Shaping a helical minibinder against ribonuclease VapC

A phenylalanine sits in a loop just past the end of a helix in ribonuclease VapC from Cyanophyceae, the target of this design. Around it lie a second phenylalanine, leucines and isoleucines, bordered by polar and charged side chains.

The target sequence is: MTYLLDSNVCIRLINNSSRAVTTRLAAQQPEDIYVSTITQLELYYGAYRSAQHSRNLEILQRFFSQFTIISLEPETARVAGRIRAELAAIGKPIGPNDLQIAAIAVANNLILVTHNVREFNRVNGLLLEDWDQEEA

The starting design, a minibinder of 74 residues, is: SKEEELRELLKQFEEMEKELIELFKEVEKAEKSDDKGEEKEEEKEKIINQIEIVIIFLRWMAKRIEKLIREMQQ

Structure prediction before any mutation:
Amino acid sequence: MTYLLDSNVCIRLINNSSRAVTTRLAAQQPEDIYVSTITQLELYYGAYRSAQHSRNLEILQRFFSQFTIISLEPETARVAGRIRAELAAIGKPIGPNDLQIAAIAVANNLILVTHNVREFNRVNGLLLEDWDQEEA
Amino acid sequence: SKEEELRELLKQFEEMEKELIELFKEVEKAEKSDDKGEEKEEEKEKIINQIEIVIIFLRWMAKRIEKLIREMQQ
Repeated sequence: MTYLLDSNVCIRLINNSSRAVTTRLAAQQPEDIYVSTITQLELYYGAYRSAQHSRNLEILQRFFSQFTIISLEPETARVAGRIRAELAAIGKPIGPNDLQIAAIAVANNLILVTHNVREFNRVNGLLLEDWDQEEA
Repeated sequence: SKEEELRELLKQFEEMEKELIELFKEVEKAEKSDDKGEEKEEEKEKIINQIEIVIIFLRWMAKRIEKLIREMQQ
């Protein structure tokens, strides 16, 4: 099983603020876990806004070095365009960063790990897992 | 040789993991004996949480190195 972590899941891992998320990550193989450059953008933005720029940047660089980094490639842009059009047609658009993350997951057959299931479950062809909820 | 370098690196990560586990236990023990206030407990809890995640990533790095060594033997 190969996974793409969303930005909030990454924050929870960095802070170890969810035992469920941390436990699920520990059970995975490193080569099975991806983080997108979109997530890097969001977390670096947060670091530059913080009072502790240098410290937070160092934490992020070490964190991201643990994962395979994946970006929105030309082929993925076509998938993103389709998803955006489909959601607009039903009047339920998605945020632009979430759109790109969803497109990366769909195009690369990755399961998106997110707690924001309500936002992402509208995307056709997107597999989701919420690691903050243990299934029986 | 590259295999020997990887095995030495693996040994270093395993030693670091053991040291961090002992540090985790020491910090946890000190937290239980402190009756001085909620702010100190919260800071110690953050330290404990950070040590735990570092241990997990060291284990990941060791798994990666072990896989490389096995692939070199095939």

Every structure and every effect on binding described here comes from computed models of the complex, not from measurement. Each mutant is made from, and compared with, the working design, meaning the best so far. At the outset this is the starting design, which cannot be placed reliably on the target.

The first mutant changes Trp60 to Leu in the binder's second helix, and predicted binding is essentially unchanged. The model does now settle into a position, with Leu60 against target Leu25, Pro30 and Phe67. An aliphatic side chain is a reasonable match for these nonpolar residues, but it brings no clear advantage, and Trp60 stays.

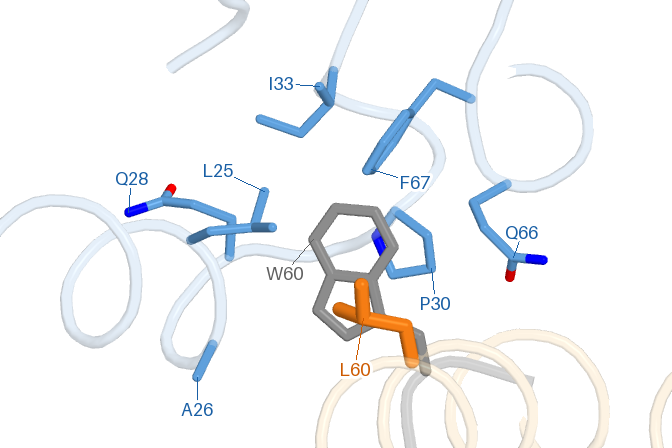
Binder Trp60 to Leu near target Leu25, Pro30 and Phe67, with the old side chain in gray, the new one in orange and target residues in blue. These views use one predicted model apiece and draw its polar contacts as dashes; some don't hold up in repeat predictions, and the text doesn't count them.

Ile53 to Val and Lys63 to Glu, made together in the same helix, reduce predicted binding. One removes a methylene group and the other reverses a charge. Neither this mutant nor its parent docks convincingly, so contacts cannot explain the loss, and both replacements are dropped.

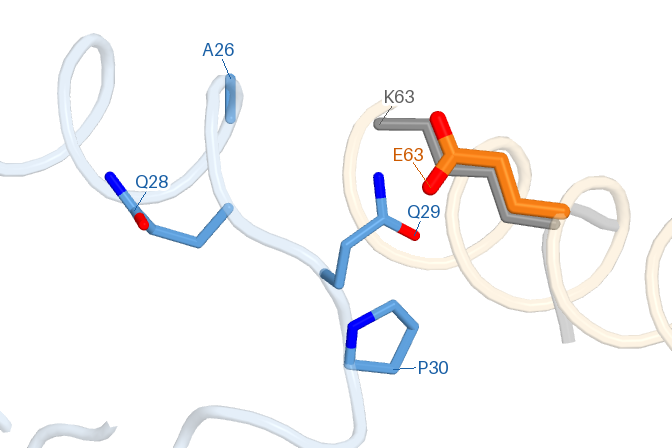
Binder Lys63 to Glu, shown with target Ala26, Gln28, Gln29 and Pro30.

Changing binder Lys67 to Arg, farther along the second helix, leaves predicted binding about the same. The positive charge is conserved, and the binder's placement remains uncertain. The lysine is retained.

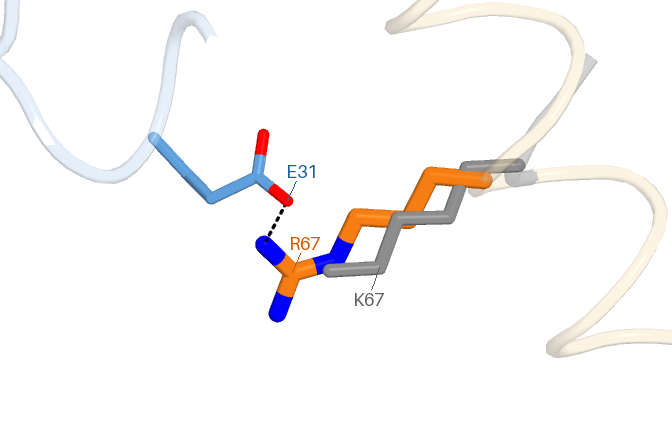
Binder Lys67 to Arg beside target Glu31.

For Ile56 to Thr, in the middle of the binder's second helix, the predicted effect is negative. Threonine keeps the branched shape but is smaller and more polar. A loss of nonpolar surface may be the cause, although neither version gives a dependable complex to inspect. Ile56 stays.

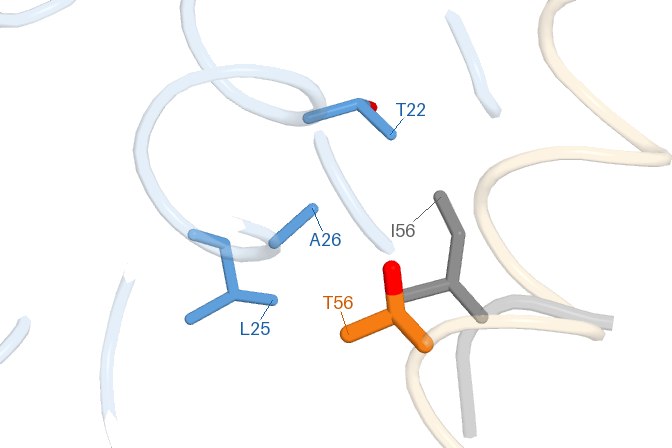
Binder Ile56 to Thr, with target Thr22, Leu25 and Ala26.

A turn earlier in that helix, Glu52 to Leu greatly improves predicted binding. The previously unsettled binder takes up a well-defined position, with Leu52 resting on Thr22 in a target helix. A carboxylate is costly to withdraw from water, whereas leucine can readily cover a threonine's methyl group, so the replacement plausibly lets the helices lie together. This mutant becomes the working design.

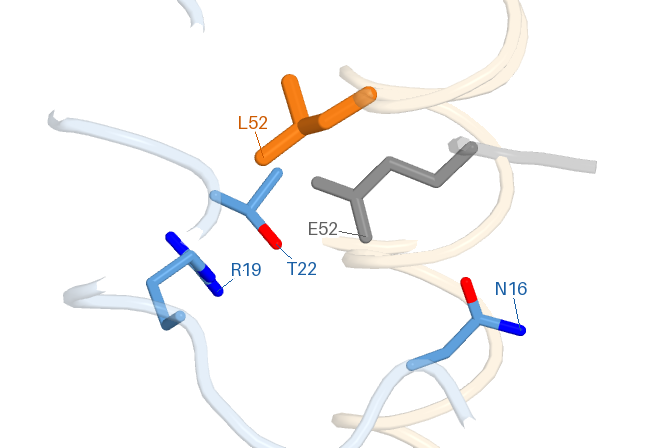
Binder Glu52 to Leu, near target Asn16, Arg19 and Thr22.

With Lys46 to Tyr, early in the binder's second helix, predicted binding is sharply reduced. The lysine only grazes target Asn15 and Asn16, yet the mutant loses its defined placement. Such light contact hardly explains so large an effect; perhaps a rigid ring cannot fit where a flexible chain can. Lys46 is kept.

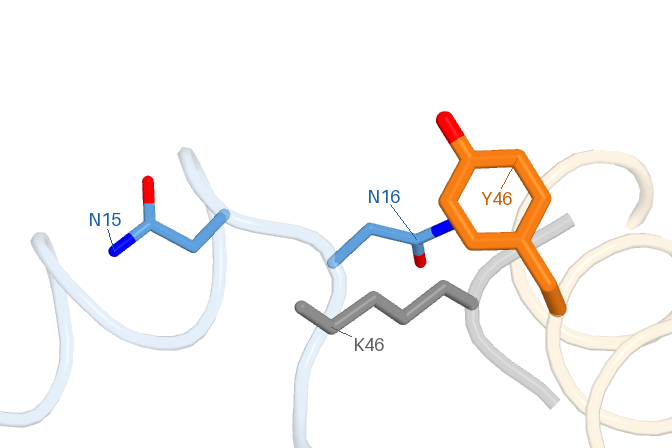
Binder Lys46 to Tyr next to target Asn15 and Asn16.

Arg64 to Val, toward the other end of that helix, has a strongly negative predicted effect. The arginine donates a hydrogen bond to the backbone of target Gln66, and with valine no reliable complex forms in the model. Valine's side chain cannot make that bond and is also less suited to a helix, either of which could matter. Arg64 remains.

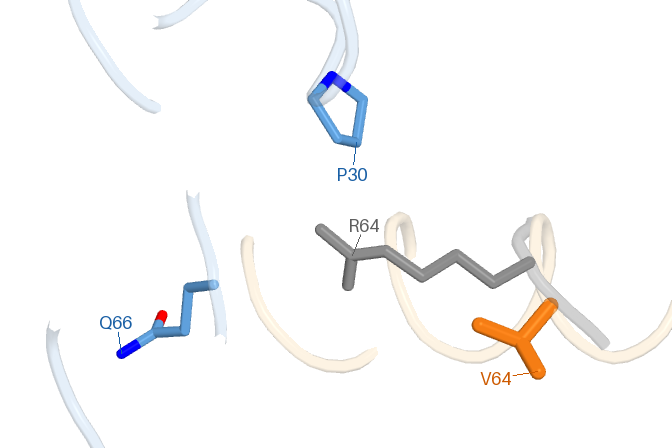
Binder Arg64 to Val, shown with target Pro30 and Gln66.

The next mutant pairs Met16 to Phe in the binder's first helix with Asn49 to Ile in its second, and predicted binding is greatly improved. Binder Met16 has no consistent partner, whereas Phe16 lies against target Arg62, a side chain that often pairs well with aromatic rings. Binder Asn49 touches target Asn16 and Thr22 and hydrogen bonds to the latter. Ile49 gives up that bond but extends its packing to target Ser18 and Arg19, where a loop meets a helix.

Elsewhere, binder Gln12 gains hydrogen bonds to target Ser65 and Gln66, and binder Glu19 gains a salt bridge to target Arg62. The first helix appears to have been drawn into the interface, though the credit cannot be divided between the replacements. Both enter the working design.

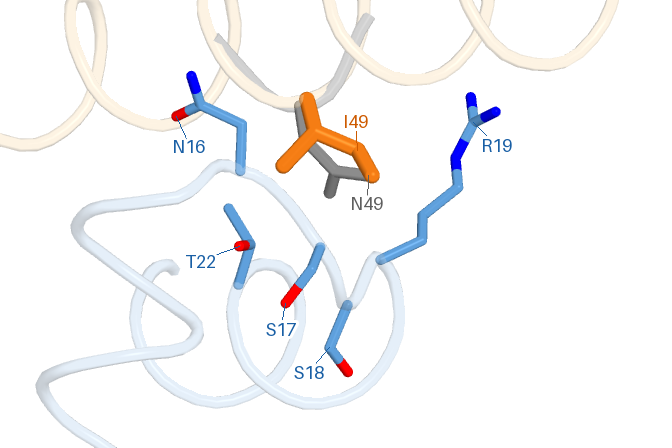
Binder Asn49 to Ile among target Asn16, Ser18, Arg19 and Thr22.

Combining Glu19 to Tyr in the binder's first helix with Ile49 to Arg greatly reduces predicted binding. Tyr19 still touches target Arg62 but cannot form a salt bridge, and Arg49 contacts only target Asn16. The binder shifts, gaining among other contacts a salt bridge from its Glu26 to target Arg55, but losing the bonds from its Gln12 to target Gln66 and its Glu45 to target Arg19. Making the binder more positive near target arginines may be the difficulty. Neither replacement is kept.

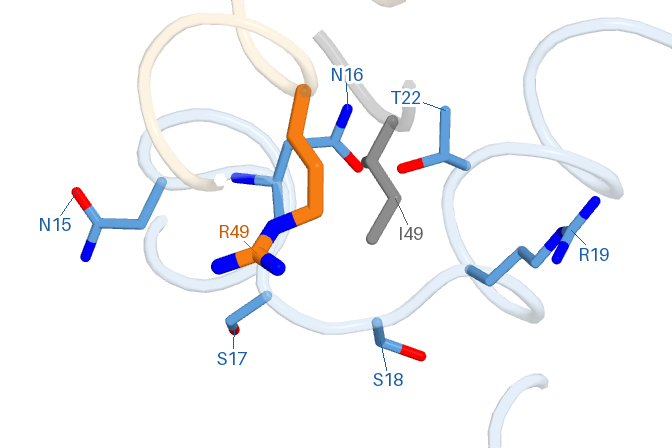
Binder Ile49 to Arg, with target Asn15, Asn16, Arg19 and Thr22.

Lys46 to Arg together with Phe57 to Ser, both in the binder's second helix, has a large negative predicted effect. In the working design, Lys46 brushes target Asn15 and Asn16, while Phe57 nestles against target Phe63, Gln66 and Phe67. The mutant has no trustworthy placement. Losing aromatic packing seems a likelier cause than exchanging one positive side chain for another, but the two are not separated here. Both are discarded.

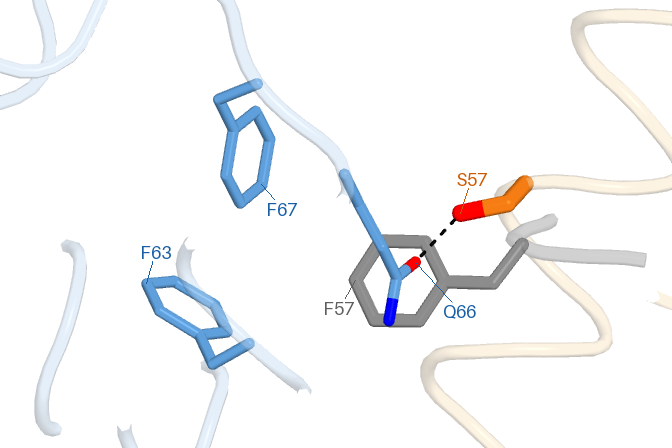
Binder Phe57 to Ser opposite target Phe63, Gln66 and Phe67.

When the binder carries Glu45 to Ala and Phe57 to Thr, predicted binding is much reduced, and the docking becomes uncertain. Alanine removes the second helix's salt bridge to target Arg19, and threonine is probably too small to replace the ring against the target's phenylalanines. Either loss could contribute, and the working design stands.

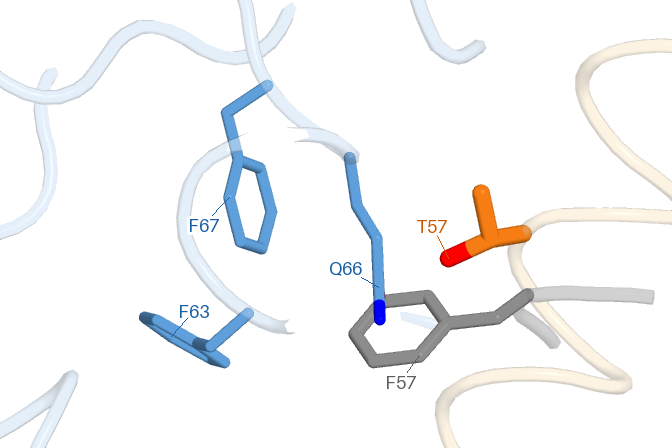
Binder Phe57 to Thr, shown with target Phe63, Gln66 and Phe67.

Returning binder Phe16 to Met while changing Phe57 to Asp severely reduces predicted binding. The rings that meet target Arg62 and the patch around target Phe63 both disappear, and the model finds no settled arrangement. Aspartate would be expected to pay a heavy price for burying its charge beside aromatic residues. Both phenylalanines are retained.

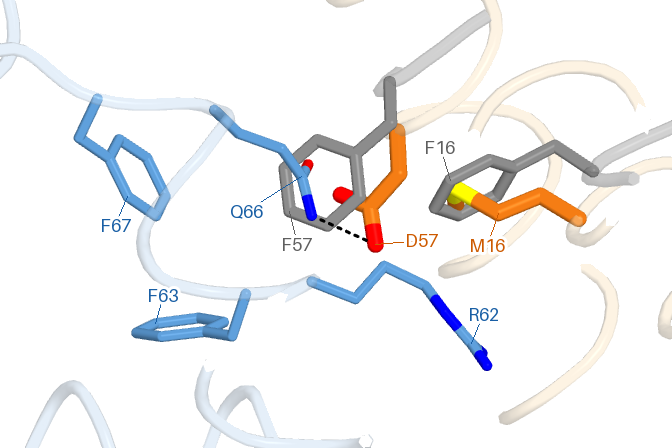
Binder Phe57 to Asp and Phe16 to Met, near target Arg62, Phe63, Gln66 and Phe67.

For binder Ile56 to Val with Phe57 to Ile, the predicted effect is strongly negative. Ile56 lies along target Thr22, Leu25 and Ala26, next to the aromatic contact made by Phe57, and the mutant cannot be positioned with confidence. Both new residues are hydrophobic, which suggests that size and shape also matter at one or both positions. The pair is set aside.

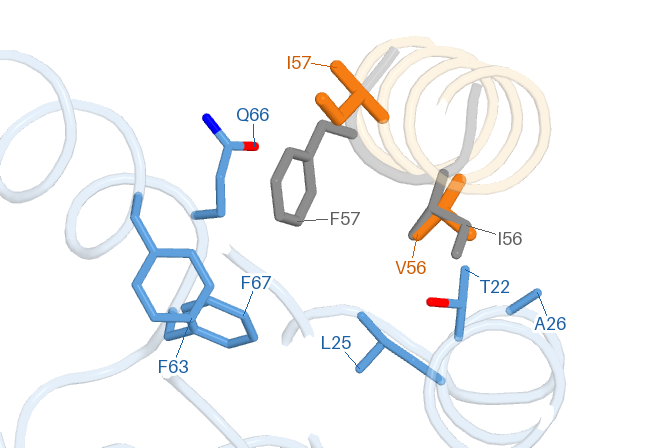
Binder Ile56 to Val and Phe57 to Ile, with target Thr22, Leu25, Ala26, Phe63 and Phe67.

Binder Glu19 to Ala, accompanied by Ile49 to Val, greatly reduces predicted binding. Val49 reaches the same target residues as isoleucine, but Ala19 loses the salt bridge to target Arg62. Binder Phe16 also leaves that arginine, and binder Gln12 loses its bonds to target Ser65 and Gln66. A new salt bridge from binder Glu28 to target Arg19 does not compensate. The pattern suggests that Glu19 helps hold the first helix in place, though valine may share responsibility. Neither replacement is carried forward.

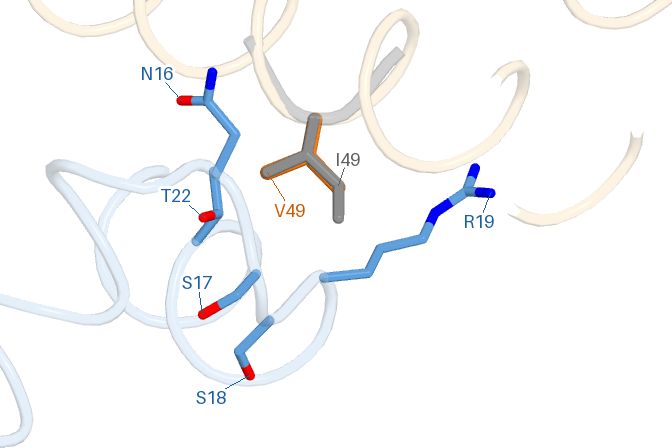
Binder Ile49 to Val beside target Asn16, Ser18, Arg19 and Thr22.

With Gln50 to Arg and Ile53 to Leu in the binder's second helix, predicted binding is improved. Arg50 keeps the glutamine's contact with target Asn16 but brings its charge close to target Arg62, normally an unfavorable arrangement. Leu53 retains the isoleucine's packing against target Leu13 and Thr22 and loses that with Asn16. These contacts do not explain the gain, although leucine's greater preference for helices might contribute. Both replacements join the working design.

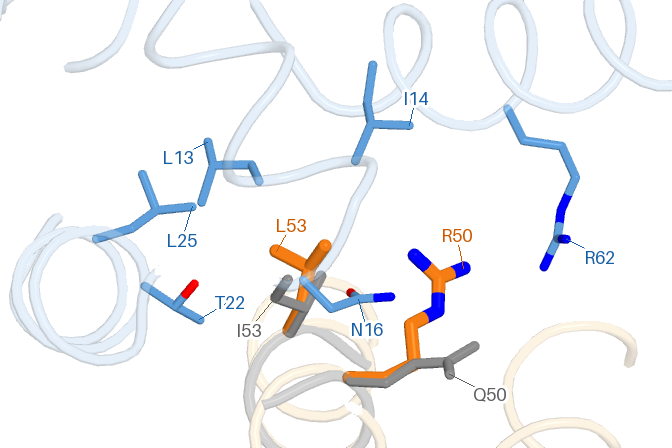
Binder Ile53 to Leu and Gln50 to Arg, near target Leu13, Asn16, Thr22 and Arg62.

Changing binder Glu45 to Gln leaves predicted binding effectively unchanged. The salt bridge to target Arg19 becomes a hydrogen bond, so a neutral polar partner of similar length seems sufficient here. The working design keeps Glu45.

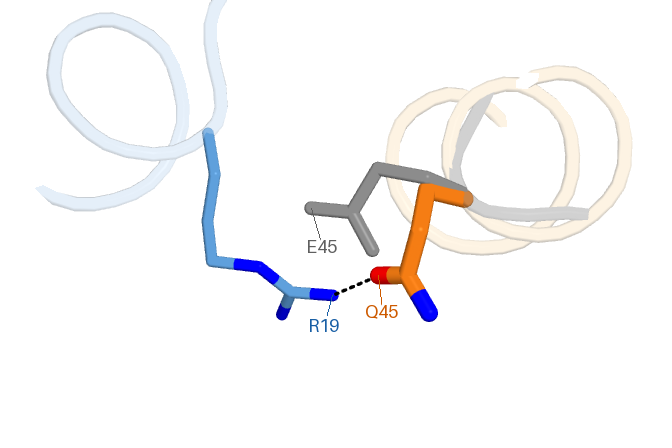
Binder Glu45 to Gln next to target Arg19.

Binder Phe16 to Met combined with Ile49 to Tyr has a strongly negative predicted effect. Methionine fails to maintain the ring's contact with target Arg62, and Tyr49 touches target Asn16, Ser18 and Arg19 but no longer Thr22. Binder Glu45 loses its salt bridge to target Arg19, and binder Met61 parts from target Gln66. Although binder Arg50 is no longer close to the like charge of target Arg62, the lost contacts apparently outweigh that relief. Neither replacement is adopted.

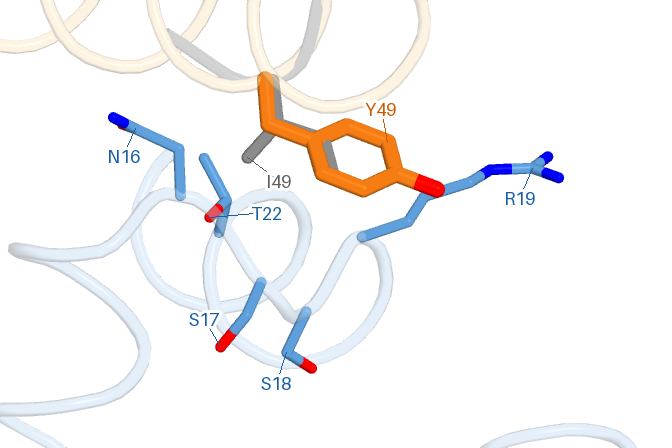
Binder Ile49 to Tyr, shown with target Asn16, Ser18, Arg19 and Thr22.

The best design overall therefore carries Met16 to Phe, Asn49 to Ile, Gln50 to Arg, Glu52 to Leu and Ile53 to Leu. Its predicted binding is greatly improved over the start, and its interface is modelled with confidence.

Its sequence is: SKEEELRELLKQFEEFEKELIELFKEVEKAEKSDDKGEEKEEEKEKIIIRILLVIIFLRWMAKRIEKLIREMQQ

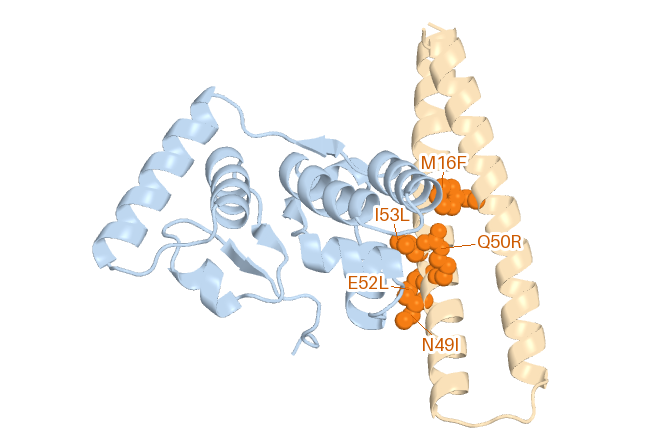
The whole final complex, with the target in pale blue, the binder in pale orange and the side chains that differ from the start as orange spheres.

Against this target, the predictions favor a helix with a continuous nonpolar face. Binder Ile49, Leu52 and Leu53 gather around target Thr22, binder Ile56 covers target Leu25 and Ala26, and binder Phe57 meets target Phe63 and Phe67. Binder Trp60 extends this face toward target Pro30 and Ile33, although leucine does about as well in the starting design. Polar side chains secure the ends: glutamate or glutamine at binder position 45 for target Arg19, binder Lys63 for target Glu31, and binder Arg59 and Arg64 for the backbones of target Ala26 and Gln66.

On the binder's first helix, the predictions favor an aromatic ring at 16 and an acid at 19, both addressing target Arg62, with Gln12 bonding to target Ser65 and Gln66. They disfavor glutamate at binder position 52, threonine at 56, tyrosine at 46 and valine at 64. Smaller residues at 57 and arginine or tyrosine at 49 also look best avoided, though that evidence comes entirely from paired replacements.